# Side-chain recognition between a minibinder and a cytoplasmic protein

The target was a cytoplasmic protein from Pseudomonadota.

Target sequence: MKPIVWVGSSKDDLRRFPASARSQSGFQLDKVQRGEDPDDWKPMPTIGPGVREIRIREVAGAFRVIYVAQIGQALHVLHCFRKKTERTSLKDLQLARQRLREVMP

Starting minibinder: HLSRRSRRRMRELMRKMQKIERKIAAVMERAEESGGRGVEEIEREIDRLQKEYERYHRQYERAAQ

The predicted pose of the binder on its target:
Amino acid sequence: MKPIVWVGSSKDDLRRFPASARSQSGFQLDKVQRGEDPDDWKPMPTIGPGVREIRIREVAGAFRVIYVAQIGQALHVLHCFRKKTERTSLKDLQLARQRLREVMP
Amino acid sequence: HLSRRSRRRMRELMRKMQKIERKIAAVMERAEESGGRGVEEIEREIDRLQKEYERYHRQYERAAQ
Repeated sequence: MKPIVWVGSSKDDLRRFPASARSQSGFQLDKVQRGEDPDDWKPMPTIGPGVREIRIREVAGAFRVIYVAQIGQALHVLHCFRKKTERTSLKDLQLARQRLREVMP
Repeated sequence: HLSRRSRRRMRELMRKMQKIERKIAAVMERAEESGGRGVEEIEREIDRLQKEYERYHRQYERAAQ
């Protein structure tokens, strides 16, 4: 079972999700730790190779967990945020890209 | 397991996805250089490229089945 490496403020950001979104995010990350795919995800070439976005839809809104699992035998959580518009903001993409660079060998 | 046709299709899709990755990298570099000017246009272009990538990725996954 892969350990989680929380990059930057990603853990605190996930903890600030509403309870239902936080719980669902934890459930999906647990699946990834066991080597399974999340229920609803997409590749994120805008951030980097092997990076994925877990999509969490709850009554409180749309939430996203950005991760990469192919580096260092760990699950790196790069960024957790509430999606406020249809498109992912450039700020969120740039933050995740910066954090990816911090964990790449 | 996989046919020659399937492997050829998968290689073609991989090449298309790699081309999109390069376009995305160029857009992201421009965004960093611009200092935030044209953010809405940049976000639209990135979204367009991301959706195109997703279409090829789904085709790649189907070809691998």

Every structure and every effect on binding described here was computed, not measured.

## 1. I24V and E61R

In the starting binder, I24 on the first helix lay against target P45 and T46, while E61 on the second helix grazed target W41. The mutant carrying I24V and E61R ranked higher and became the running best. V24 touched only T46, and R61 remained marginal. Elsewhere, binder M28 reached target L93, and binder E32 formed salt bridges with target R97 and R101. These indirect gains may account for the improvement, which could not be assigned to either mutation alone.

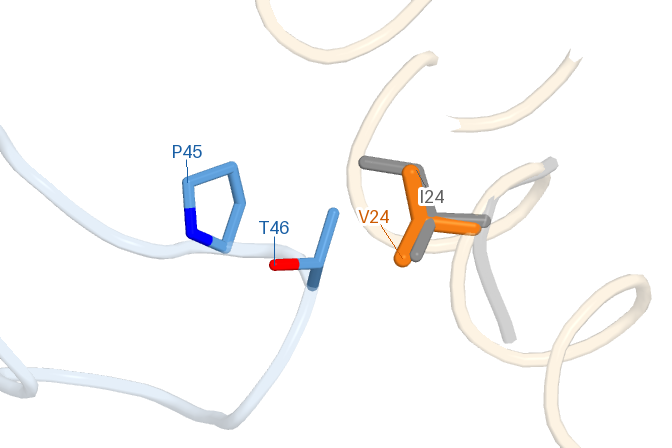
I24V beside target P45 and T46, with the old side chain in gray, the new one in orange and target residues in blue. Throughout, dashed lines are the polar contacts of just the one model drawn; the discussion ignores those that don't recur across predictions.

## 2. Q50D and Y53W

On the second helix, binder Q50 hydrogen-bonded to the backbone of target P43 and touched P45, while binder Y53 covered both prolines. Together, Q50D and Y53W were strongly disfavored by the calculation. W53 retained both proline contacts, but D50 exchanged the backbone bond for a salt bridge with target K42 and contact with T46. Binder H57 also left target W41. Aspartate cannot donate the bond that glutamine made, a plausible cause, although the larger ring may have contributed.

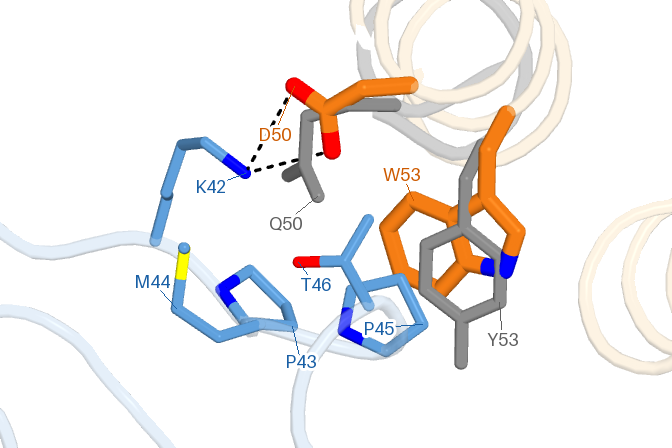
Q50D and Y53W along the target segment from K42 to T46.

## 3. E43D

Binder E43 rested on target S89 and L90 and accepted a hydrogen bond from the L90 backbone. Shortening it with E43D was expected to reduce affinity. D43 paired with target R87 instead, while binder V39 and I46 lost contact with target L90 and L93, respectively. Because the charge was unchanged, glutamate's reach to the backbone probably mattered.

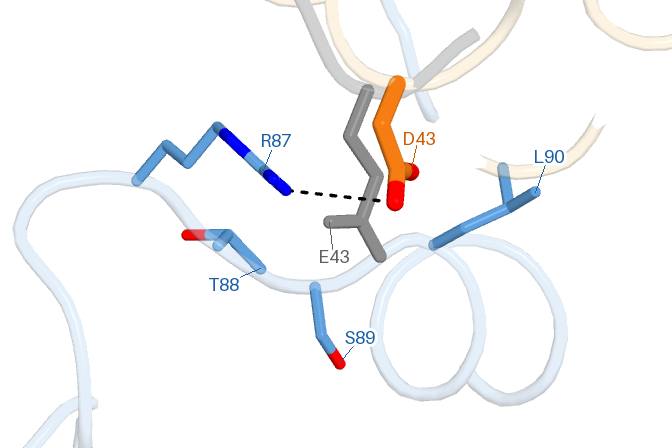
E43D with target R87, T88, S89 and L90.

## 4. R44Y

R44Y replaced a binder arginine that lay against target R87, close to its like charge. The mutant ranked about level with the running best and was not retained. Y44 still touched R87, but binder I46 lost target L93. Either the repulsion cost little, or its relief was offset by poorer packing.

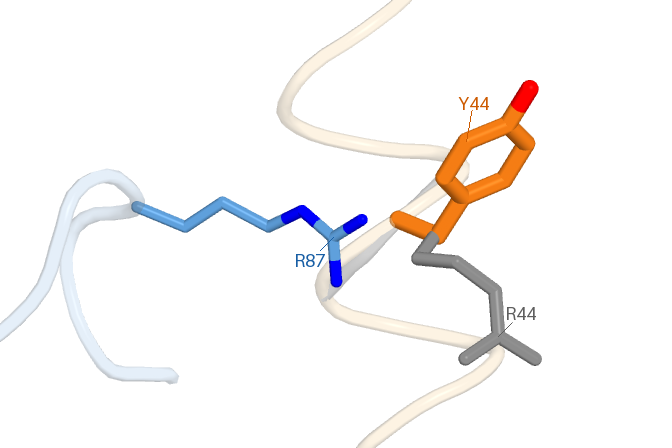
R44Y next to target R87.

## 5. E32W

Binder E32, on the first helix, formed salt bridges with target R97 and R101. The E32W mutant was inferior by the score. Tryptophan only brushed target Q94, and the bridge from binder K51 to target E86 also disappeared. The large ring apparently offered too little packing to repay the lost charge pairs.

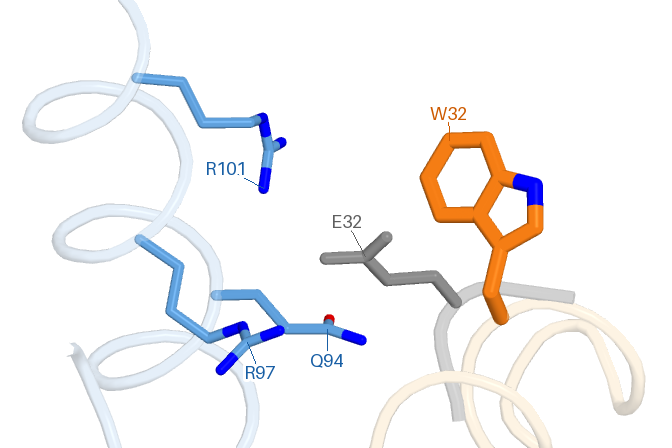
E32W near target Q94, R97 and R101.

## 6. E32T and Q50L

E32T replaced the same bridging glutamate, and Q50L replaced the binder amide bonded to the backbone of target P43. This pair ranked far lower than the running best. T32 scarcely reached target Q94, and L50 lay on target P45 and T46 without a hydrogen bond. Binder I46 also lost target T46. Removing polar interactions at both sites probably hurt, although their shares could not be separated.

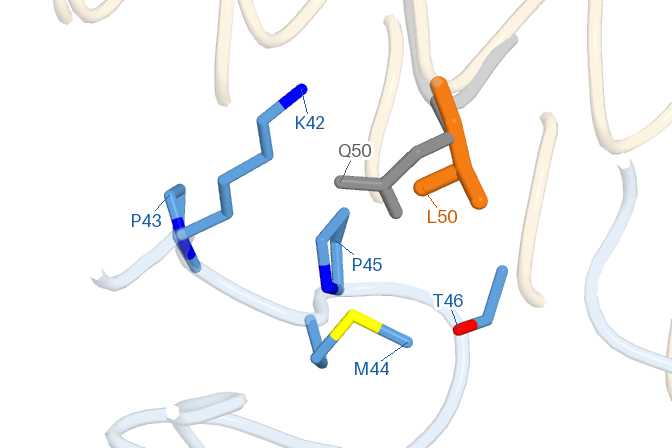
Q50L with target K42, P43, M44, P45 and T46.

## 7. I46L

Binder I46, on the second helix, touched target T46 and L93. The isomeric mutation I46L was expected to enhance affinity, and the mutant became the running best. L46 touched only target T46, to which binder Q50 gained a hydrogen bond. Binder M28 lost target L93, and both E32 bridges disappeared, so those bridges were evidently dispensable in this setting. Moving the side-chain branch may have let the neighboring glutamine settle more favorably.

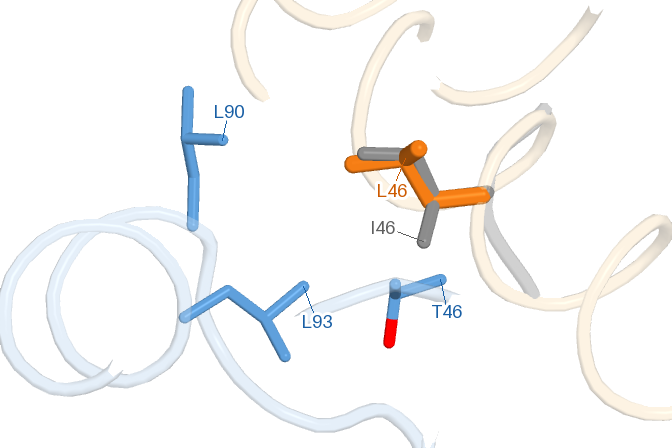
I46L among target T46, L90 and L93.

## 8. Q50M and R61G

Binder Q50 now bonded to both target T46 and the P43 backbone, whereas binder R61 merely skirted target D37 and W41. The calculation disfavored Q50M combined with R61G. M50 lay against target P45 and T46 without either bond, and G61 made no lasting contact. Binder L46 and R44 lost their target contacts, although the E32 bridges returned. The result again suggested a need for the amide at position 50, but glycine could also have weakened the helix.

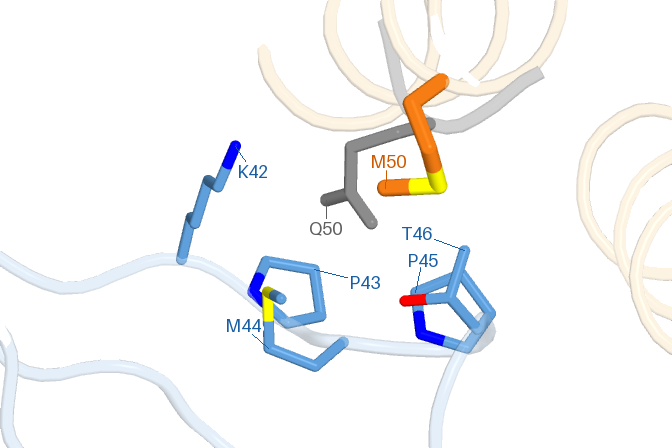
Q50M beside target residues K42 through T46.

## 9. R15V and E40D

Binder R15 had no persistent partner on the target, and binder E40 only grazed target R87. With R15V and E40D, predicted affinity was essentially unchanged, and the running best stood. V15 stayed out of the interface, while binder D40 and E43 both formed salt bridges with R87. Such pairs may add little where water competes for the charges.

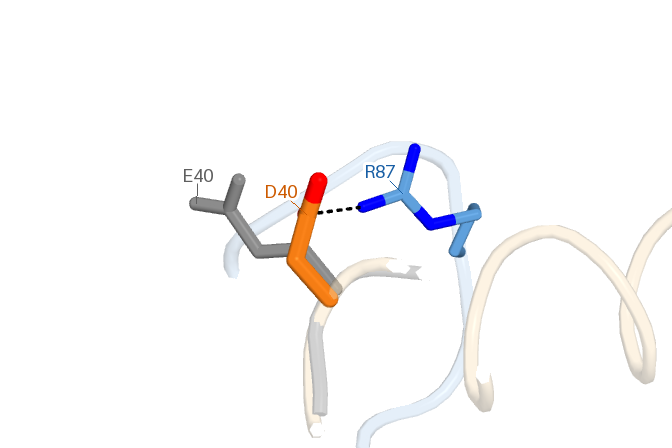
E40D and target R87.

## 10. L46F and D47N

L46F and D47N altered adjacent binder residues that touched target T46 and R87, respectively. The mutant was markedly inferior by the score. F46 reached target T46, L90 and L93, and N47 kept R87 while bonding to the backbone of target T88. Binder M28, however, lost target L90. The mostly richer contacts did not explain so large a decline; crowding by the ring and loss of the negative charge were both possible causes.

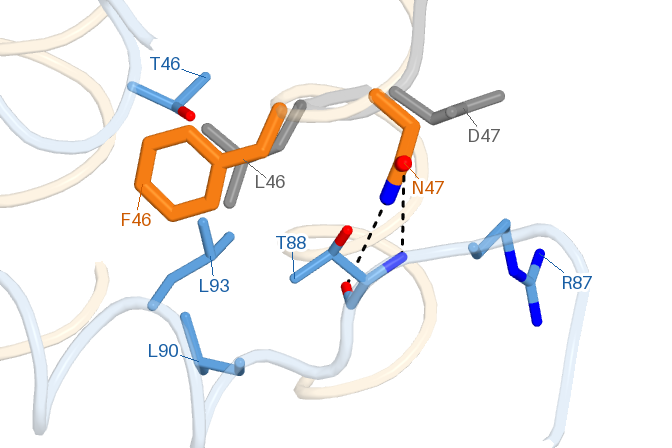
L46F and D47N with target T46, R87, T88, L90 and L93.

## 11. E54Y

Binder E54 lay along target K42 and formed a salt bridge with it. E54Y ranked lower. The tyrosine touched target K42 and P43 and bonded to the P43 backbone, while binder Q50 lost its own bond to that backbone. The mutation thus seemed to sacrifice a charge pair merely to exchange one hydrogen bond for another.

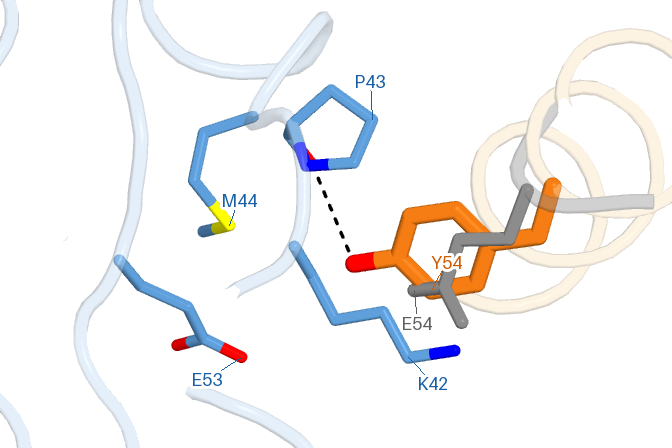
E54Y with target residues K42, P43, M44 and E53.

## 12. L46K and D47S

Binder L46, against target T46, and binder D47, against target R87, were replaced through L46K and D47S. These mutations were expected to reduce affinity sharply. The binder adopted a different pose, in which K46 paired with target D40 and S47 had no stable partner. A charge was probably hard to accommodate in the leucine's site, though the loss of aspartate may also have mattered.

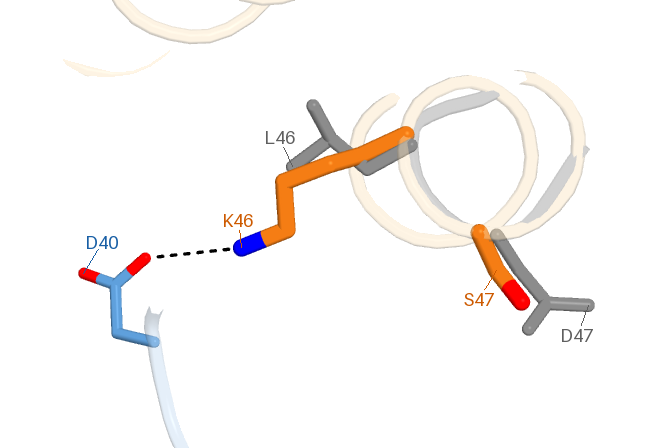
L46K and D47S with target D40, the earlier binder superimposed on the mutant's pose.

## 13. L46Y

The single mutation L46Y put an aromatic ring in place of the binder leucine touching target T46. It was heavily disfavored by the calculation. No reliable pose emerged, so new contacts could not be assigned. Taken with the phenylalanine mutant, the result suggested that this site had room for an aliphatic side chain but not for a ring.

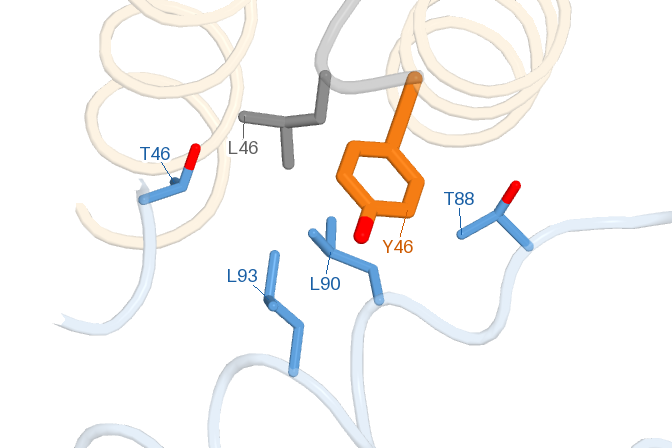
L46Y with target T46, T88, L90 and L93.

## 14. L46K and E54K

L46K and E54K placed lysines where the binder had touched target T46 and formed a salt bridge with target K42. The mutant ranked far below the running best, and its placement on the target was too uncertain to interpret. Burial of a charge at position 46 and repulsion between binder K54 and target K42 were both reasonable explanations.

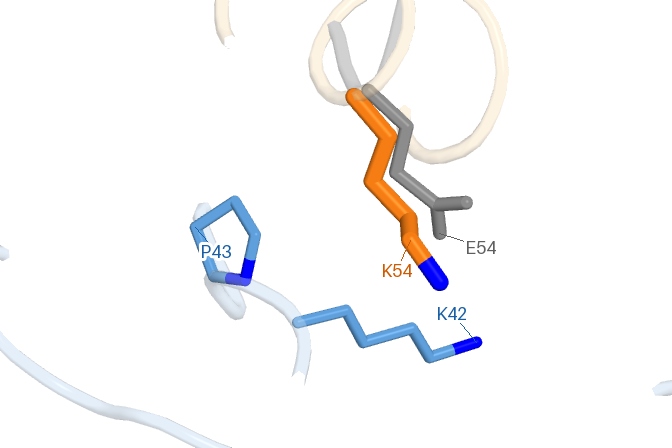
E54K near target K42 and P43, with the mutant superimposed on the earlier design's pose.

## 15. Y53V

The ring of binder Y53 spanned target P43 and P45. By the score, Y53V was greatly inferior. Valine reached only P45, and new contacts from binder L46 to target L93 and from binder Q50 to target M44 did not compensate. Aromatic faces pack well against proline rings, and valine was probably too small to serve the same purpose.

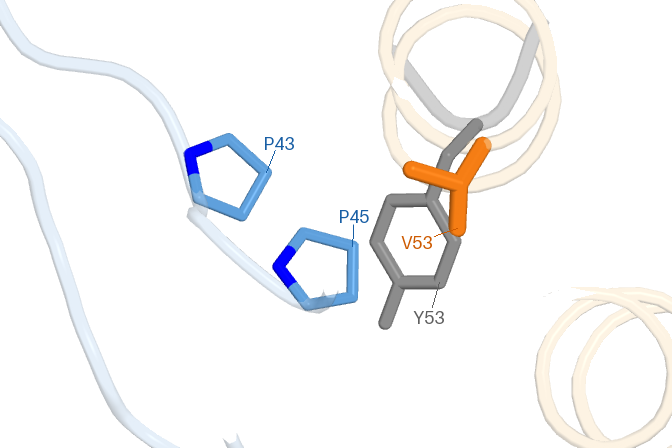
Y53V opposite target P43 and P45.

## 16. E21V and V24N

On the first helix, binder E21 lightly touched target P45, and binder V24 rested on target T46. The calculation was indifferent to E21V with V24N, and neither was carried forward. V21 remained peripheral, while N24 hydrogen-bonded to T46 and binder M28 gained target T46 and Q94. However, binder Q50 lost its T46 bond and P45 contact, and binder L46 lost T46. Gains and losses appeared to cancel.

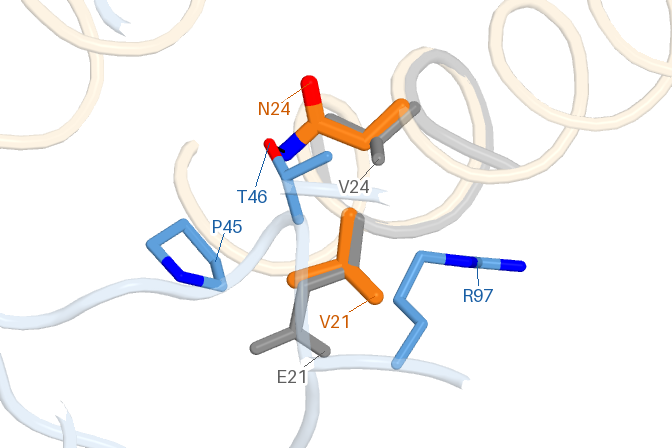
V24N and E21V with target P45, T46 and R97.

## 17. V24I and M28F

V24I restored the binder's original isoleucine beside target T46, and M28F replaced a methionine lying on target L90 and R97. The pair was favored by the calculation and became the running best. I24 touched target P45 as well as T46, and F28 added target L93 to the methionine's contacts. Fuller nonpolar packing from the first helix was the likely reason, although neither mutation was tested alone.

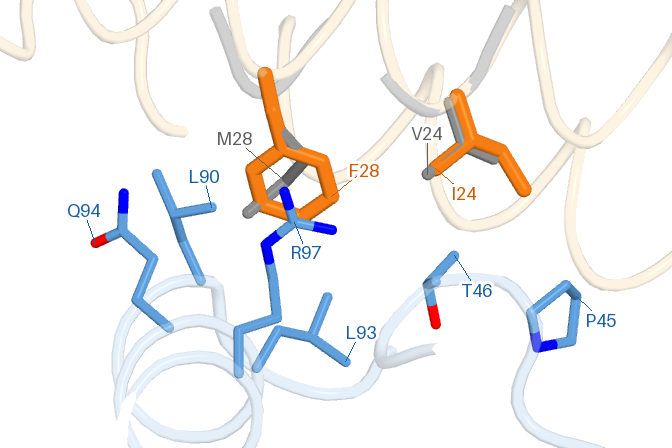
M28F and V24I with target P45, T46, L90, L93, Q94 and R97.

## 18. F28V and R44G

Binder F28 contacted target L90, L93 and R97, and binder R44 lay against target R87. Truncating both through F28V and R44G was expected to reduce affinity. V28 kept only R97, and G44 hardly reached R87. Uncovering the two leucines probably contributed, as might glycine's poor helix propensity.

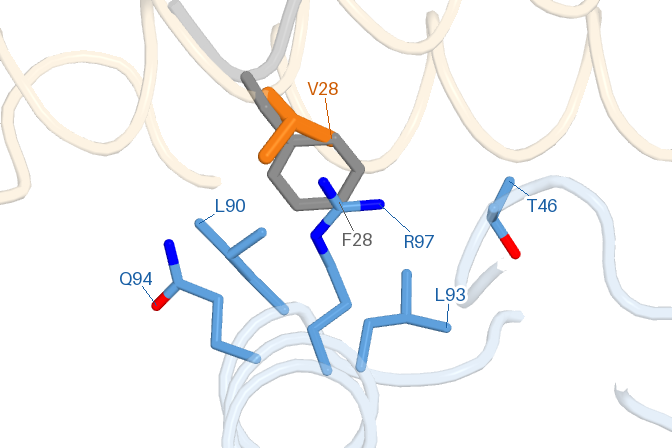
F28V with target T46, L90, L93, Q94 and R97.

## 19. E40I and R61M

In the running best, binder E40 brushed target R87, and binder R61 now leaned on target W41. The mutant carrying E40I and R61M was about equivalent by the score and was not retained. I40 stayed at the fringe of R87, and M61 made no sustained contact, suggesting that neither position contributed much.

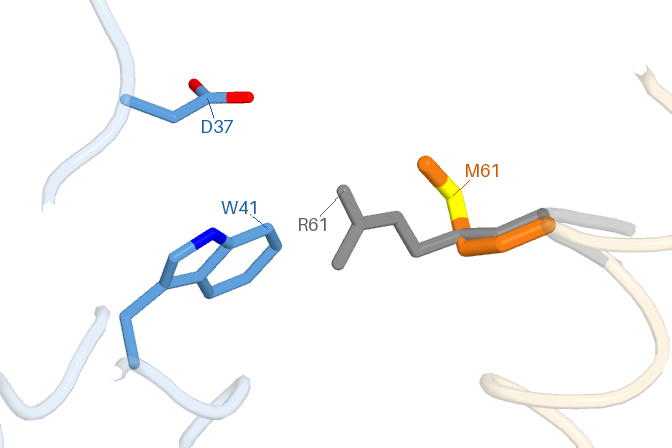
R61M near target D37 and W41.

## What the predictions favor

The best design overall was mutant 17, which ranked far higher than the start and had a confidently predicted interface. It carried M28F, I46L and E61R, with position 24 returned to isoleucine.

Final sequence: HLSRRSRRRMRELMRKMQKIERKIAAVFERAEESGGRGVEEIERELDRLQKEYERYHRQYRRAAQ

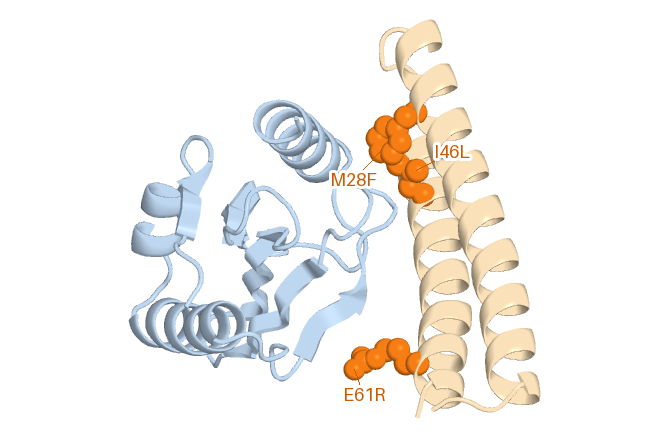
The final complex, with the target in pale blue, the binder in pale orange and side chains that differ from the start as orange spheres.

The predictions favor a binder that engages two target regions, W41 to T46 and R87 to R97. Against the first, they favor an aromatic residue at binder position 53 to span P43 and P45, and glutamate at 54 to pair with K42. Glutamine at 50 bonds to the target's P43 backbone and T46; every mutant lacking it ranked lower, though each carried a second mutation. Binder I24 adds packing here, as does H57, which was never varied.

Against the second region, the predictions favor a large hydrophobic residue at binder position 28, covering target L90 and L93, and a glutamate at 43, long enough to reach the L90 backbone. Between the regions, binder position 46 is best served by leucine, with aromatic and positively charged residues to be avoided. Binder D47 is prudently kept, although it was changed only together with position 46.

Binder positions 15, 21, 40, 44 and 61 appear more tolerant, though both mutants that introduced glycine ranked lower. Extra peripheral salt bridges offer little predicted benefit, and new contacts are generally not worth the loss of a backbone hydrogen bond or of well-fitted nonpolar packing.